Designing a minibinder for a Nostoc 2OG-Fe(II) oxygenase

The starting design is a 73-residue minibinder whose two helices, joined by a loop, lie against strands and loops of a 2OG-Fe(II) oxygenase from Nostoc sp. All complexes here are computer models, and all binding outcomes are predicted from them rather than measured.

Target: MLNLDTIRNATVYEFPYRWAFIQNALTKEDSLQLARTYPSIDQFQEFHWEGNGFFDRKPAYCTLKDIARIQKFRKDLWKSVESGKISSSYENLNESWQKFITNLLSPAHREAIGDLLRLNLKDHITRVSFRRLRPKHFGRTPHTDFRSGTTVTQLYFFNQEWQSDWGGCFQVLASENPESVICEVPPILNTSVAIVFSENSWHMGTPVAPHAPDDRLFLLVTYWQPYLSSSVPK

Starting binder: GITEEERKEFEKELEKIYKEIEKVSKEYRRELRKHSKYSPELIGKIIEELMKKFEKIHKKYKKLMKRYKKLLK

The predicted pose of the binder on its target:
Amino acid sequence: MLNLDTIRNATVYEFPYRWAFIQNALTKEDSLQLARTYPSIDQFQEFHWEGNGFFDRKPAYCTLKDIARIQKFRKDLWKSVESGKISSSYENLNESWQKFITNLLSPAHREAIGDLLRLNLKDHITRVSFRRLRPKHFGRTPHTDFRSGTTVTQLYFFNQEWQSDWGGCFQVLASENPESVICEVPPILNTSVAIVFSENSWHMGTPVAPHAPDDRLFLLVTYWQPYLSSSVPK
Amino acid sequence: GITEEERKEFEKELEKIYKEIEKVSKEYRRELRKHSKYSPELIGKIIEELMKKFEKIHKKYKKLMKRYKKLLK
Repeated sequence: MLNLDTIRNATVYEFPYRWAFIQNALTKEDSLQLARTYPSIDQFQEFHWEGNGFFDRKPAYCTLKDIARIQKFRKDLWKSVESGKISSSYENLNESWQKFITNLLSPAHREAIGDLLRLNLKDHITRVSFRRLRPKHFGRTPHTDFRSGTTVTQLYFFNQEWQSDWGGCFQVLASENPESVICEVPPILNTSVAIVFSENSWHMGTPVAPHAPDDRLFLLVTYWQPYLSSSVPK
Repeated sequence: GITEEERKEFEKELEKIYKEIEKVSKEYRRELRKHSKYSPELIGKIIEELMKKFEKIHKKYKKLMKRYKKLLK
């Protein structure tokens, strides 16, 4: 389903930190099928805090191997597995989404992202979750996610139509100042953004404007170190 | 170390760079707003053109930071 050569050959930027914009990793037909069947709002739960917020769908997805690794080496994530917030079962998704999630969780996809970003992600845990932002909903304030135990965050976007004055865009920032916008990426179907976390990897998702005719639809793919630095096995 | 005059000169040059960043960023957002429909190809093209402008600014920033580090030694 995913075109890994398209991913490997995407453009990487080094300013203000390392990030990439990926286009057309899916065929037009496959991307439309996924967009038309994006999980409905009734499958999502709202989370918000101090001007931040998003809608999340449970469960997030990992492989059986990665769930076992979380249980053994990443106790900070184990609570999510134990409570059913992370699963290896895709039975409540349609066939197209099951195939796409399987592709995203594959070593081949993780290696293609690693090749693109010039990182060794071979041994990383891959986690996939569905997200939405609704009109009038909070986005997220500027943050880096540095020291979260995550090396890379990737977003896949699913909105067939969007305008930038509707908000709901991914922003690459030069600093913690929300006005330090370097680039703004609307959530257009068959596009993806990947960022490498560092002390300066400032980014945010802007709120969706009240006049926007639709929710912002995106999939979050995160690549977690298999061990925290203090727990590296010998 | 660095003198007060050298620090003020560094801050003045850095402010000029941030003003260039702001100007380019505003041009980009204005360019996006000109379009009533987006495609992956259109967005990719606009980002590529934007980041070429930032490449020149980034080179100025790196040179400034190298000079500042030398002054601190």

The binder's second helix sets Ile43, Ile47, Leu50, Met51 and Phe54 against a largely hydrophobic target patch that includes Tyr13, Phe15, Phe21, Ile182 and Cys183. Its first helix hydrogen-bonds to the target backbone through Ser25 and Tyr28, while its loop offers Tyr38. Each mutant is made from, and compared with, the incumbent, meaning the best design so far.

1. What do Y28F, I43V and I47M do together? Binder Tyr28 hydrogen-bonds to the backbone of target Glu184, and both isoleucines rest on target Phe21. Result: The modelled interaction gets much weaker, and the starting design stays. Phe28 lacks the hydroxyl for that bond, Val43 keeps its partners, and Met47 adds target Trp19. The lost bond or a poorer hydrophobic fit may contribute.

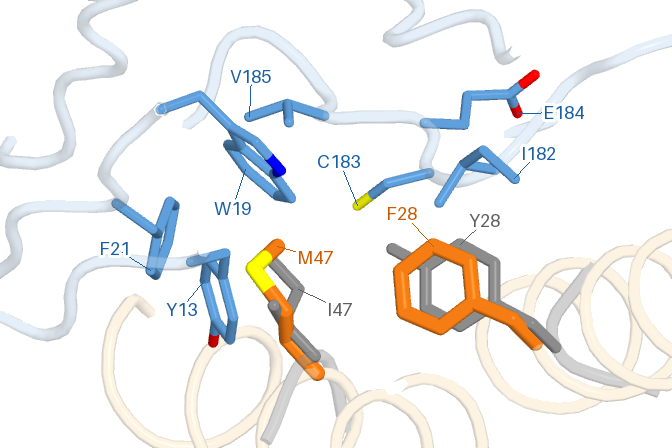
I47M and Y28F near target Trp19, Phe21 and Glu184, with old side chains gray, new ones orange and target residues blue. The close-ups each come from a single predicted structure, whose polar contacts are dashed; a bond that most other predictions lack is treated as absent in the text.

2. How does the binder respond to Y38A, E41W and E48N? Its Tyr38 lies against target Trp162, Gln163, Pro186 and Ile188, Glu41 hydrogen-bonds to target Gln23 and Asn24, and Glu48 grazes target Tyr13. Result: The mutant is predicted to weaken binding and is dropped. Ala38 and Trp41 hardly reach the target, a loss that probably outweighs Asn48's new hydrogen bond to target Tyr13.

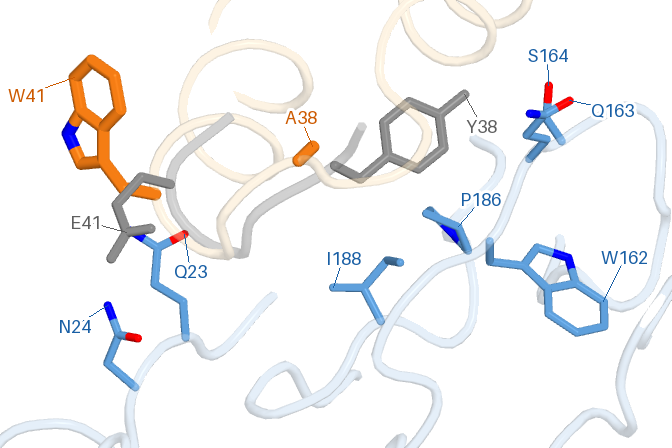
Y38A and E41W beside target Gln23, Asn24, Trp162 and Pro186.

3. What follows from S25T, Y28M and E48S? Binder Ser25 and Tyr28 bond to the backbone of target Val181 and Glu184, respectively, while Glu48 skims target Tyr13. Result: Predicted binding is about the same, so the incumbent remains. Thr25 keeps its hydrogen bond, and Met28 keeps only the packing, suggesting that the tyrosine's bond is dispensable here.

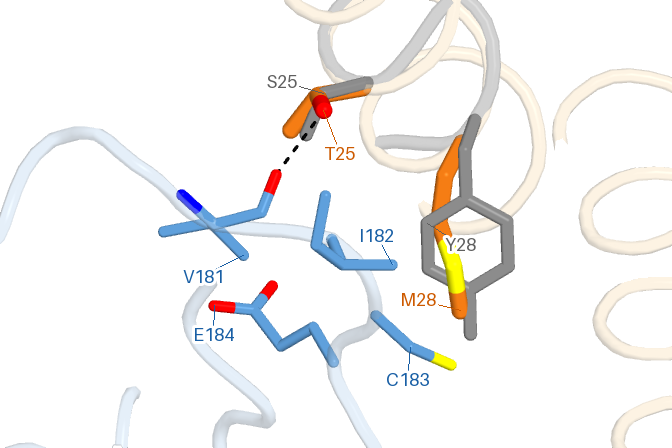
Y28M and S25T with target Val181, Cys183 and Glu184.

4. Do Y28F, G44A and F54W alter the interaction? Binder Tyr28 contacts target Cys183 and Glu184, Gly44 lightly touches target Phe21 and Gln23, and Phe54 covers target Phe15 and Ile182. Result: Expected affinity hardly moves, and nothing is kept. Ala44 meets target Phe21 and Trp54 bonds to the backbone of target Ile182, perhaps offsetting hydrogen bonds lost at binder positions 25, 28 and 38.

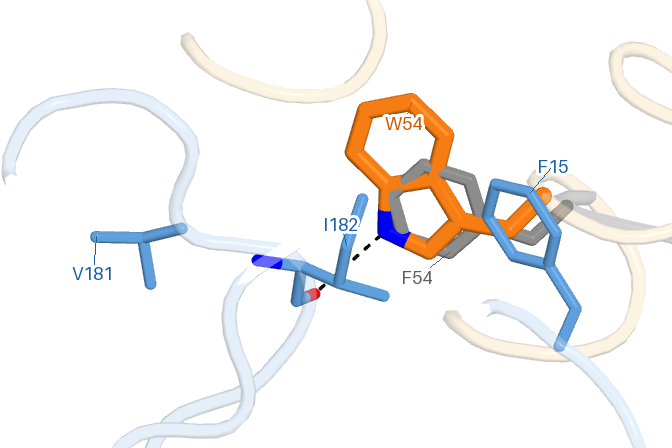
F54W beside target Phe15, Val181 and Ile182.

5. What happens with P40I, E41S, I43F and M51I? Binder Pro40 sits on target Asn190 and Thr191, Glu41 bonds to target Gln23 and Asn24, and Ile43 and Met51 cover the hydrophobic patch. Result: This set is expected to reduce affinity sharply and is discarded. The binder cannot be placed reliably, so contacts cannot identify a cause.

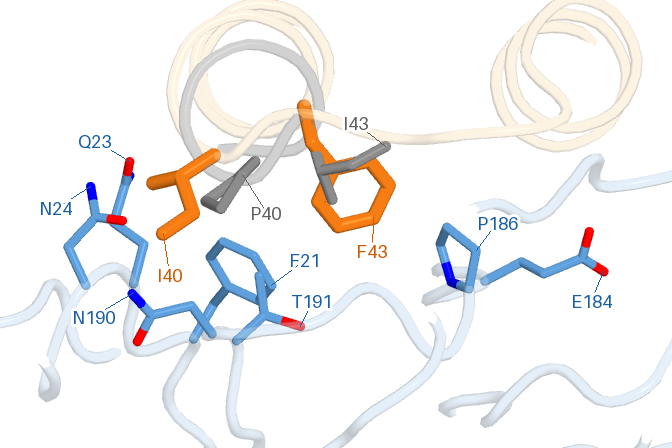
P40I and I43F, laid onto the earlier design's pose, near target Phe21, Pro186 and Asn190.

6. How do I21Y, L32Q and I43F fare? Binder Ile21 grazes target Phe15 and Ile182, Leu32 grazes target Ser164 and Glu184, and Ile43 rests on target Phe21 and Pro186. Result: Modelled binding is far weaker, and the incumbent stands. Tyr21 packs against target Phe15, Gln32 stays peripheral and Phe43 adds target Val185, but binder Tyr38 loses its hydrogen bond. A ring at position 43 may displace the nearby loop.

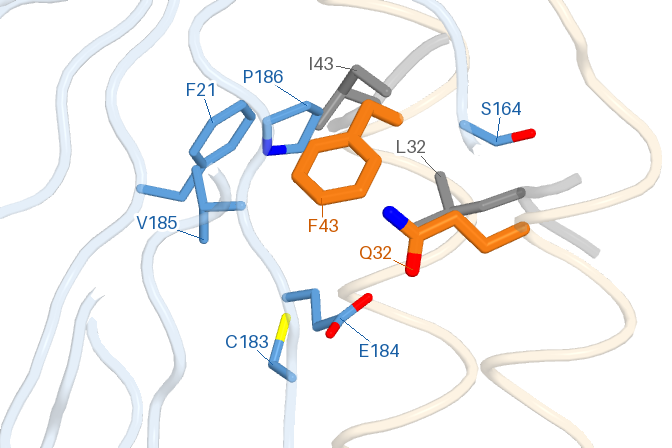
I43F and L32Q with target Phe21, Ser164, Val185 and Pro186.

7. What is the effect of S25P, G44H and L50M? Binder Ser25 bonds to target Val181, Gly44 lies near target Phe21, and Leu50 leans on target Cys183. Result: Predicted affinity is essentially unchanged, as is the incumbent. His44 hydrogen-bonds to target Thr11 and Gln23, Met50 preserves the packing, and Pro25 gives up the serine's bond. Gains and losses may cancel.

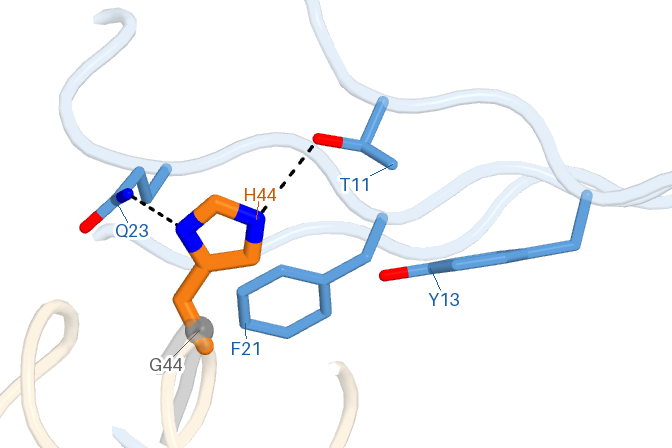
G44H among target Thr11, Tyr13, Phe21 and Gln23.

8. Where do Y38I, P40K, I43M and M51T lead? Binder Tyr38 and Ile43 share target Pro186, Pro40 meets target Asn190 and Thr191, and Met51 spans target Tyr13, Phe15, Trp19 and Ile182. Result: They are predicted to weaken binding greatly and are left behind. No dependable binding arrangement emerges, possibly because several packing sites change at once.

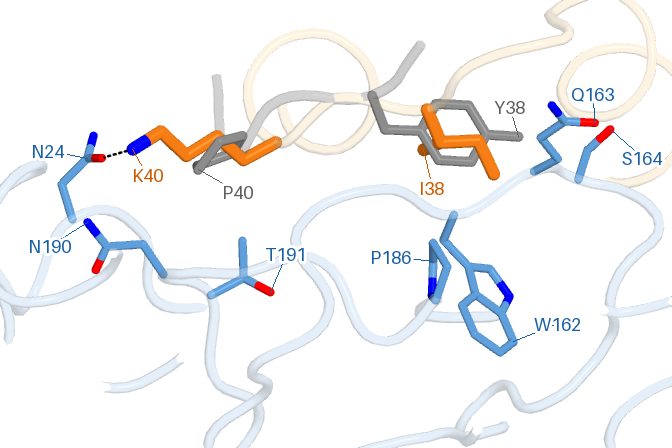
Y38I and P40K near target Trp162, Pro186, Asn190 and Thr191.

9. What about Y38F, P40L and E41D? Binder Tyr38 bonds to the backbone of target Ser164, Pro40 touches target Asn190 and Thr191, and Glu41 bonds to target Gln23 and Asn24. Result: The modelled interaction gets far weaker, so the incumbent continues. Phe38 still packs and Leu40's backbone bonds to target Gln23, but positions 38 and 41 lose their hydrogen bonds. This region seems sensitive to polar groups and their reach.

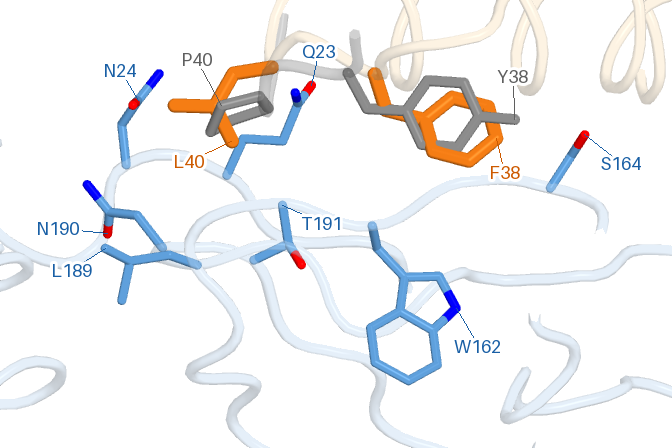
Y38F and P40L beside target Gln23, Trp162, Ser164 and Asn190.

10. How do S25H, R33V and E48R compare? Binder Ser25 bonds to target Val181, while Arg33 and Glu48 just brush target Ser164 and Tyr13, respectively. Result: Computed binding stays about level, and the mutant is not adopted. His25 trades the bond for packing on target Val181 and Glu184. Val33 and Arg48 remain marginal, which may explain the tolerance.

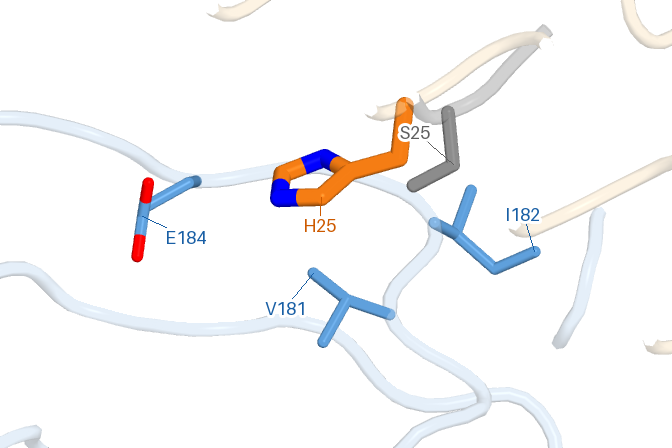
S25H with target Val181, Ile182 and Glu184.

11. What comes of S25M, R33T and I47G? Binder Ser25 bonds to target Val181, Arg33 skims target Ser164, and Ile47 sits among target Tyr13, Phe21 and Cys183. Result: Expected affinity falls steeply, and the incumbent stays. The model finds no trustworthy placement. Since positions 25 and 33 accept other substitutions, a hydrophobic gap left by glycine is the likeliest cause.

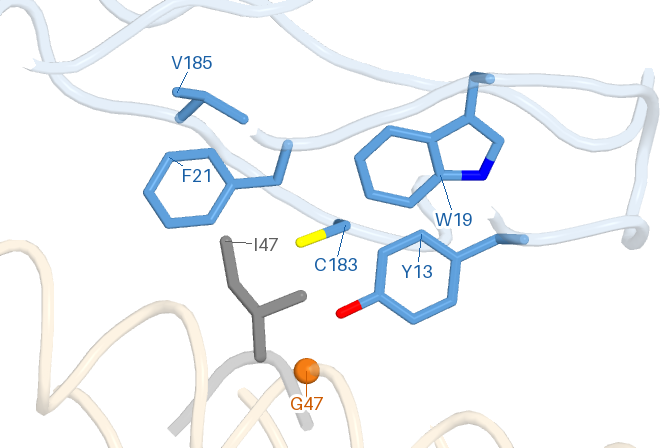
I47G near target Tyr13, Trp19, Phe21 and Cys183.

12. What do L50N, F54M and K62L do? Binder Leu50 contacts target Cys183, Phe54 covers target Phe15 and Ile182, and Lys62 has no lasting target partner. Result: The mutant is predicted to strengthen binding and becomes the incumbent. Asn50 hydrogen-bonds to the backbone of target Ile182, Met54 retains both partners, and binder Met51 gains target Cys183. An amide suits exposed strand backbone, and flexible methionine may ease packing, though neither is tested alone.

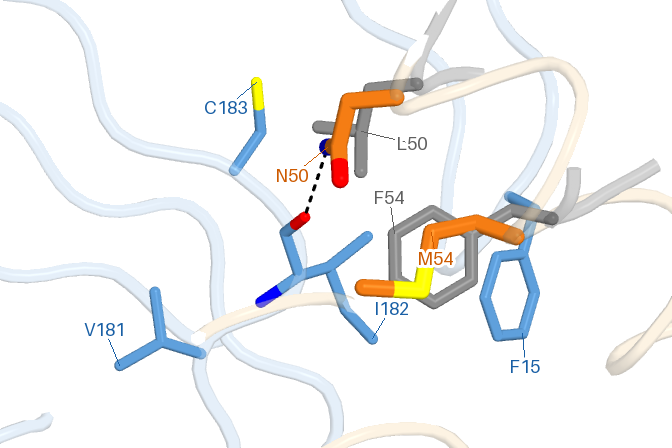
F54M and L50N beside target Phe15, Ile182 and Cys183.

13. How do I21M, I43L and G44A play out? Binder Ile21 now rests on target Ile182, Ile43 lies on target Phe21 and Pro186, and Gly44 scarcely reaches target Phe21. Result: The modelled interaction gets stronger, and all three carry forward. Met21, Leu43 and Ala44 pack against target Phe15, Ile188 and Phe21, respectively. Fuller hydrophobic coverage plausibly outweighs the packing and hydrogen bond that binder Tyr38 loses.

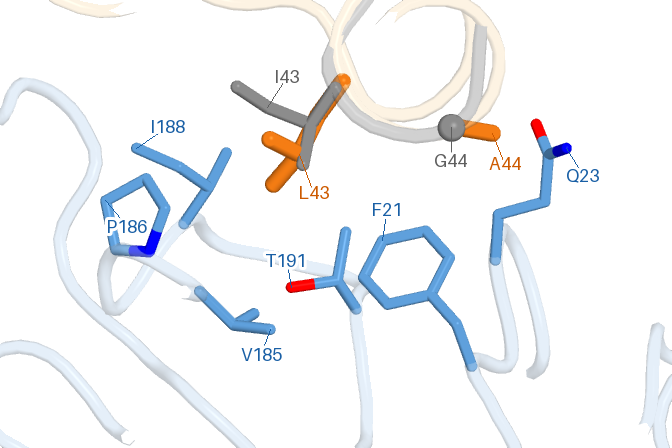
I43L and G44A with target Phe21, Pro186 and Ile188.

14. What happens with K8A, S36P, P40T and K56P? Neither binder lysine holds a steady target contact, Ser36 brushes target Trp162 and Gln163, and Pro40 meets target Asn24, Asn190 and Thr191. Result: The set is expected to enhance affinity and gives the new incumbent. Thr40 hydrogen-bonds to target Asn24 while keeping its other partners, and Pro36's backbone bonds to target Gln163. These bonds may steady the loop region; contacts reveal no role for Ala8 or Pro56.

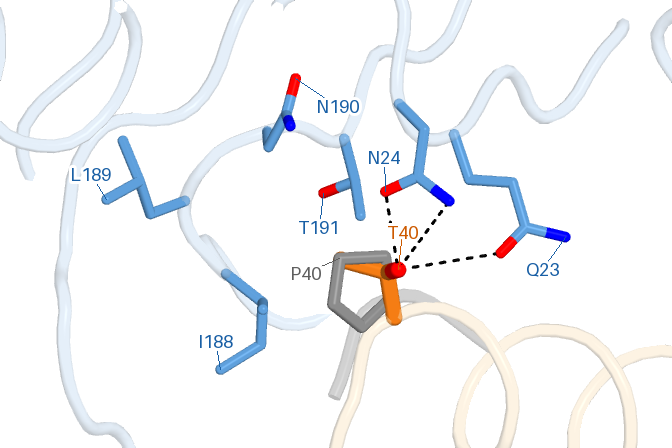
P40T among target Asn24, Asn190 and Thr191.

15. What follows from M21N, S25G, Y28V and N50Q? Binder Met21 lies on target Ser180 and Ile182, Ser25 now only grazes the target, and Tyr28 and Asn50 bond to the backbone of target Glu184 and Ile182. Result: The mutant is predicted to weaken binding and is dropped. Asn21 and Gln50 find new bonds to the target backbone, but Gly25 and Val28 lose contact, and binder Arg29 loses its salt bridge to target Glu184. Reduced support along the first helix may be responsible.

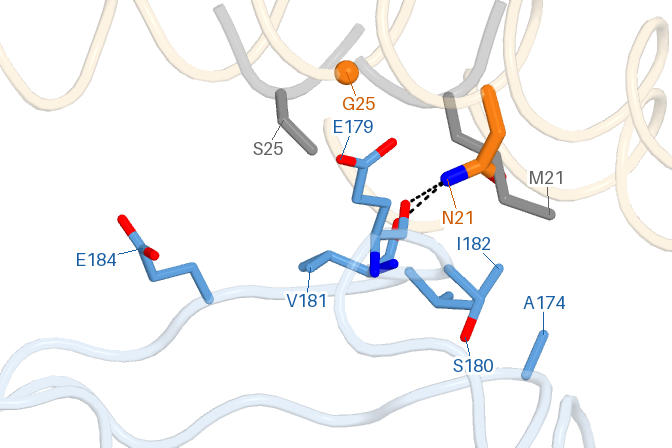
M21N and S25G near target Glu179, Ser180, Val181 and Ile182.

The best design overall is mutant 14, which carries K8A, I21M, S36P, P40T, I43L, G44A, L50N, F54M and K56P and is predicted to bind far more strongly than the starting design.

Final binder: GITEEERAEFEKELEKIYKEMEKVSKEYRRELRKHPKYSTELLAKIIEENMKKMEPIHKKYLKLMKRYKKLLK

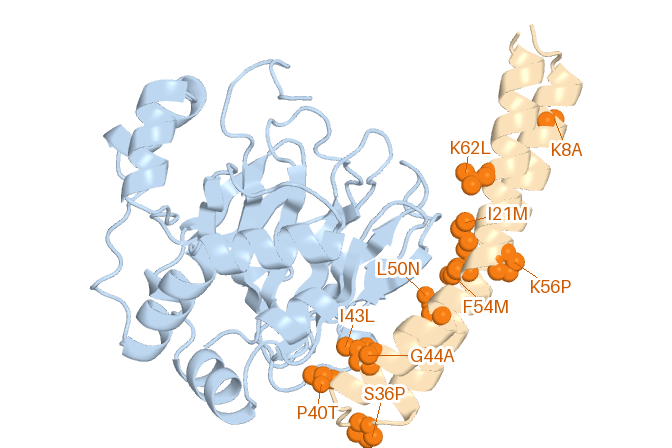
The whole final complex, with the target pale blue, the binder pale orange and side chains that differ from the start as orange spheres.

For this target, the predictions favor a binder with an aliphatic face of Leu43, Ala44, Ile47, Met51 and Met54 over the target's aromatic patch and neighboring strand. Around it they favor hydrogen-bonding side chains: binder Asn50 and Tyr28 toward the strand backbone, and Thr40 and Glu41 toward target Asn24. In the binder's loop they favor Tyr38, with Pro36 nearby. Binder positions 25, 33 and 48 appear permissive, and position 28 can accept other large side chains.

The predictions argue against glycine at binder position 47, phenylalanine at 43, small side chains at 28 or 38, and replacing Glu41 or Met51. Because every substitution comes in a group, each of these preferences is an inference.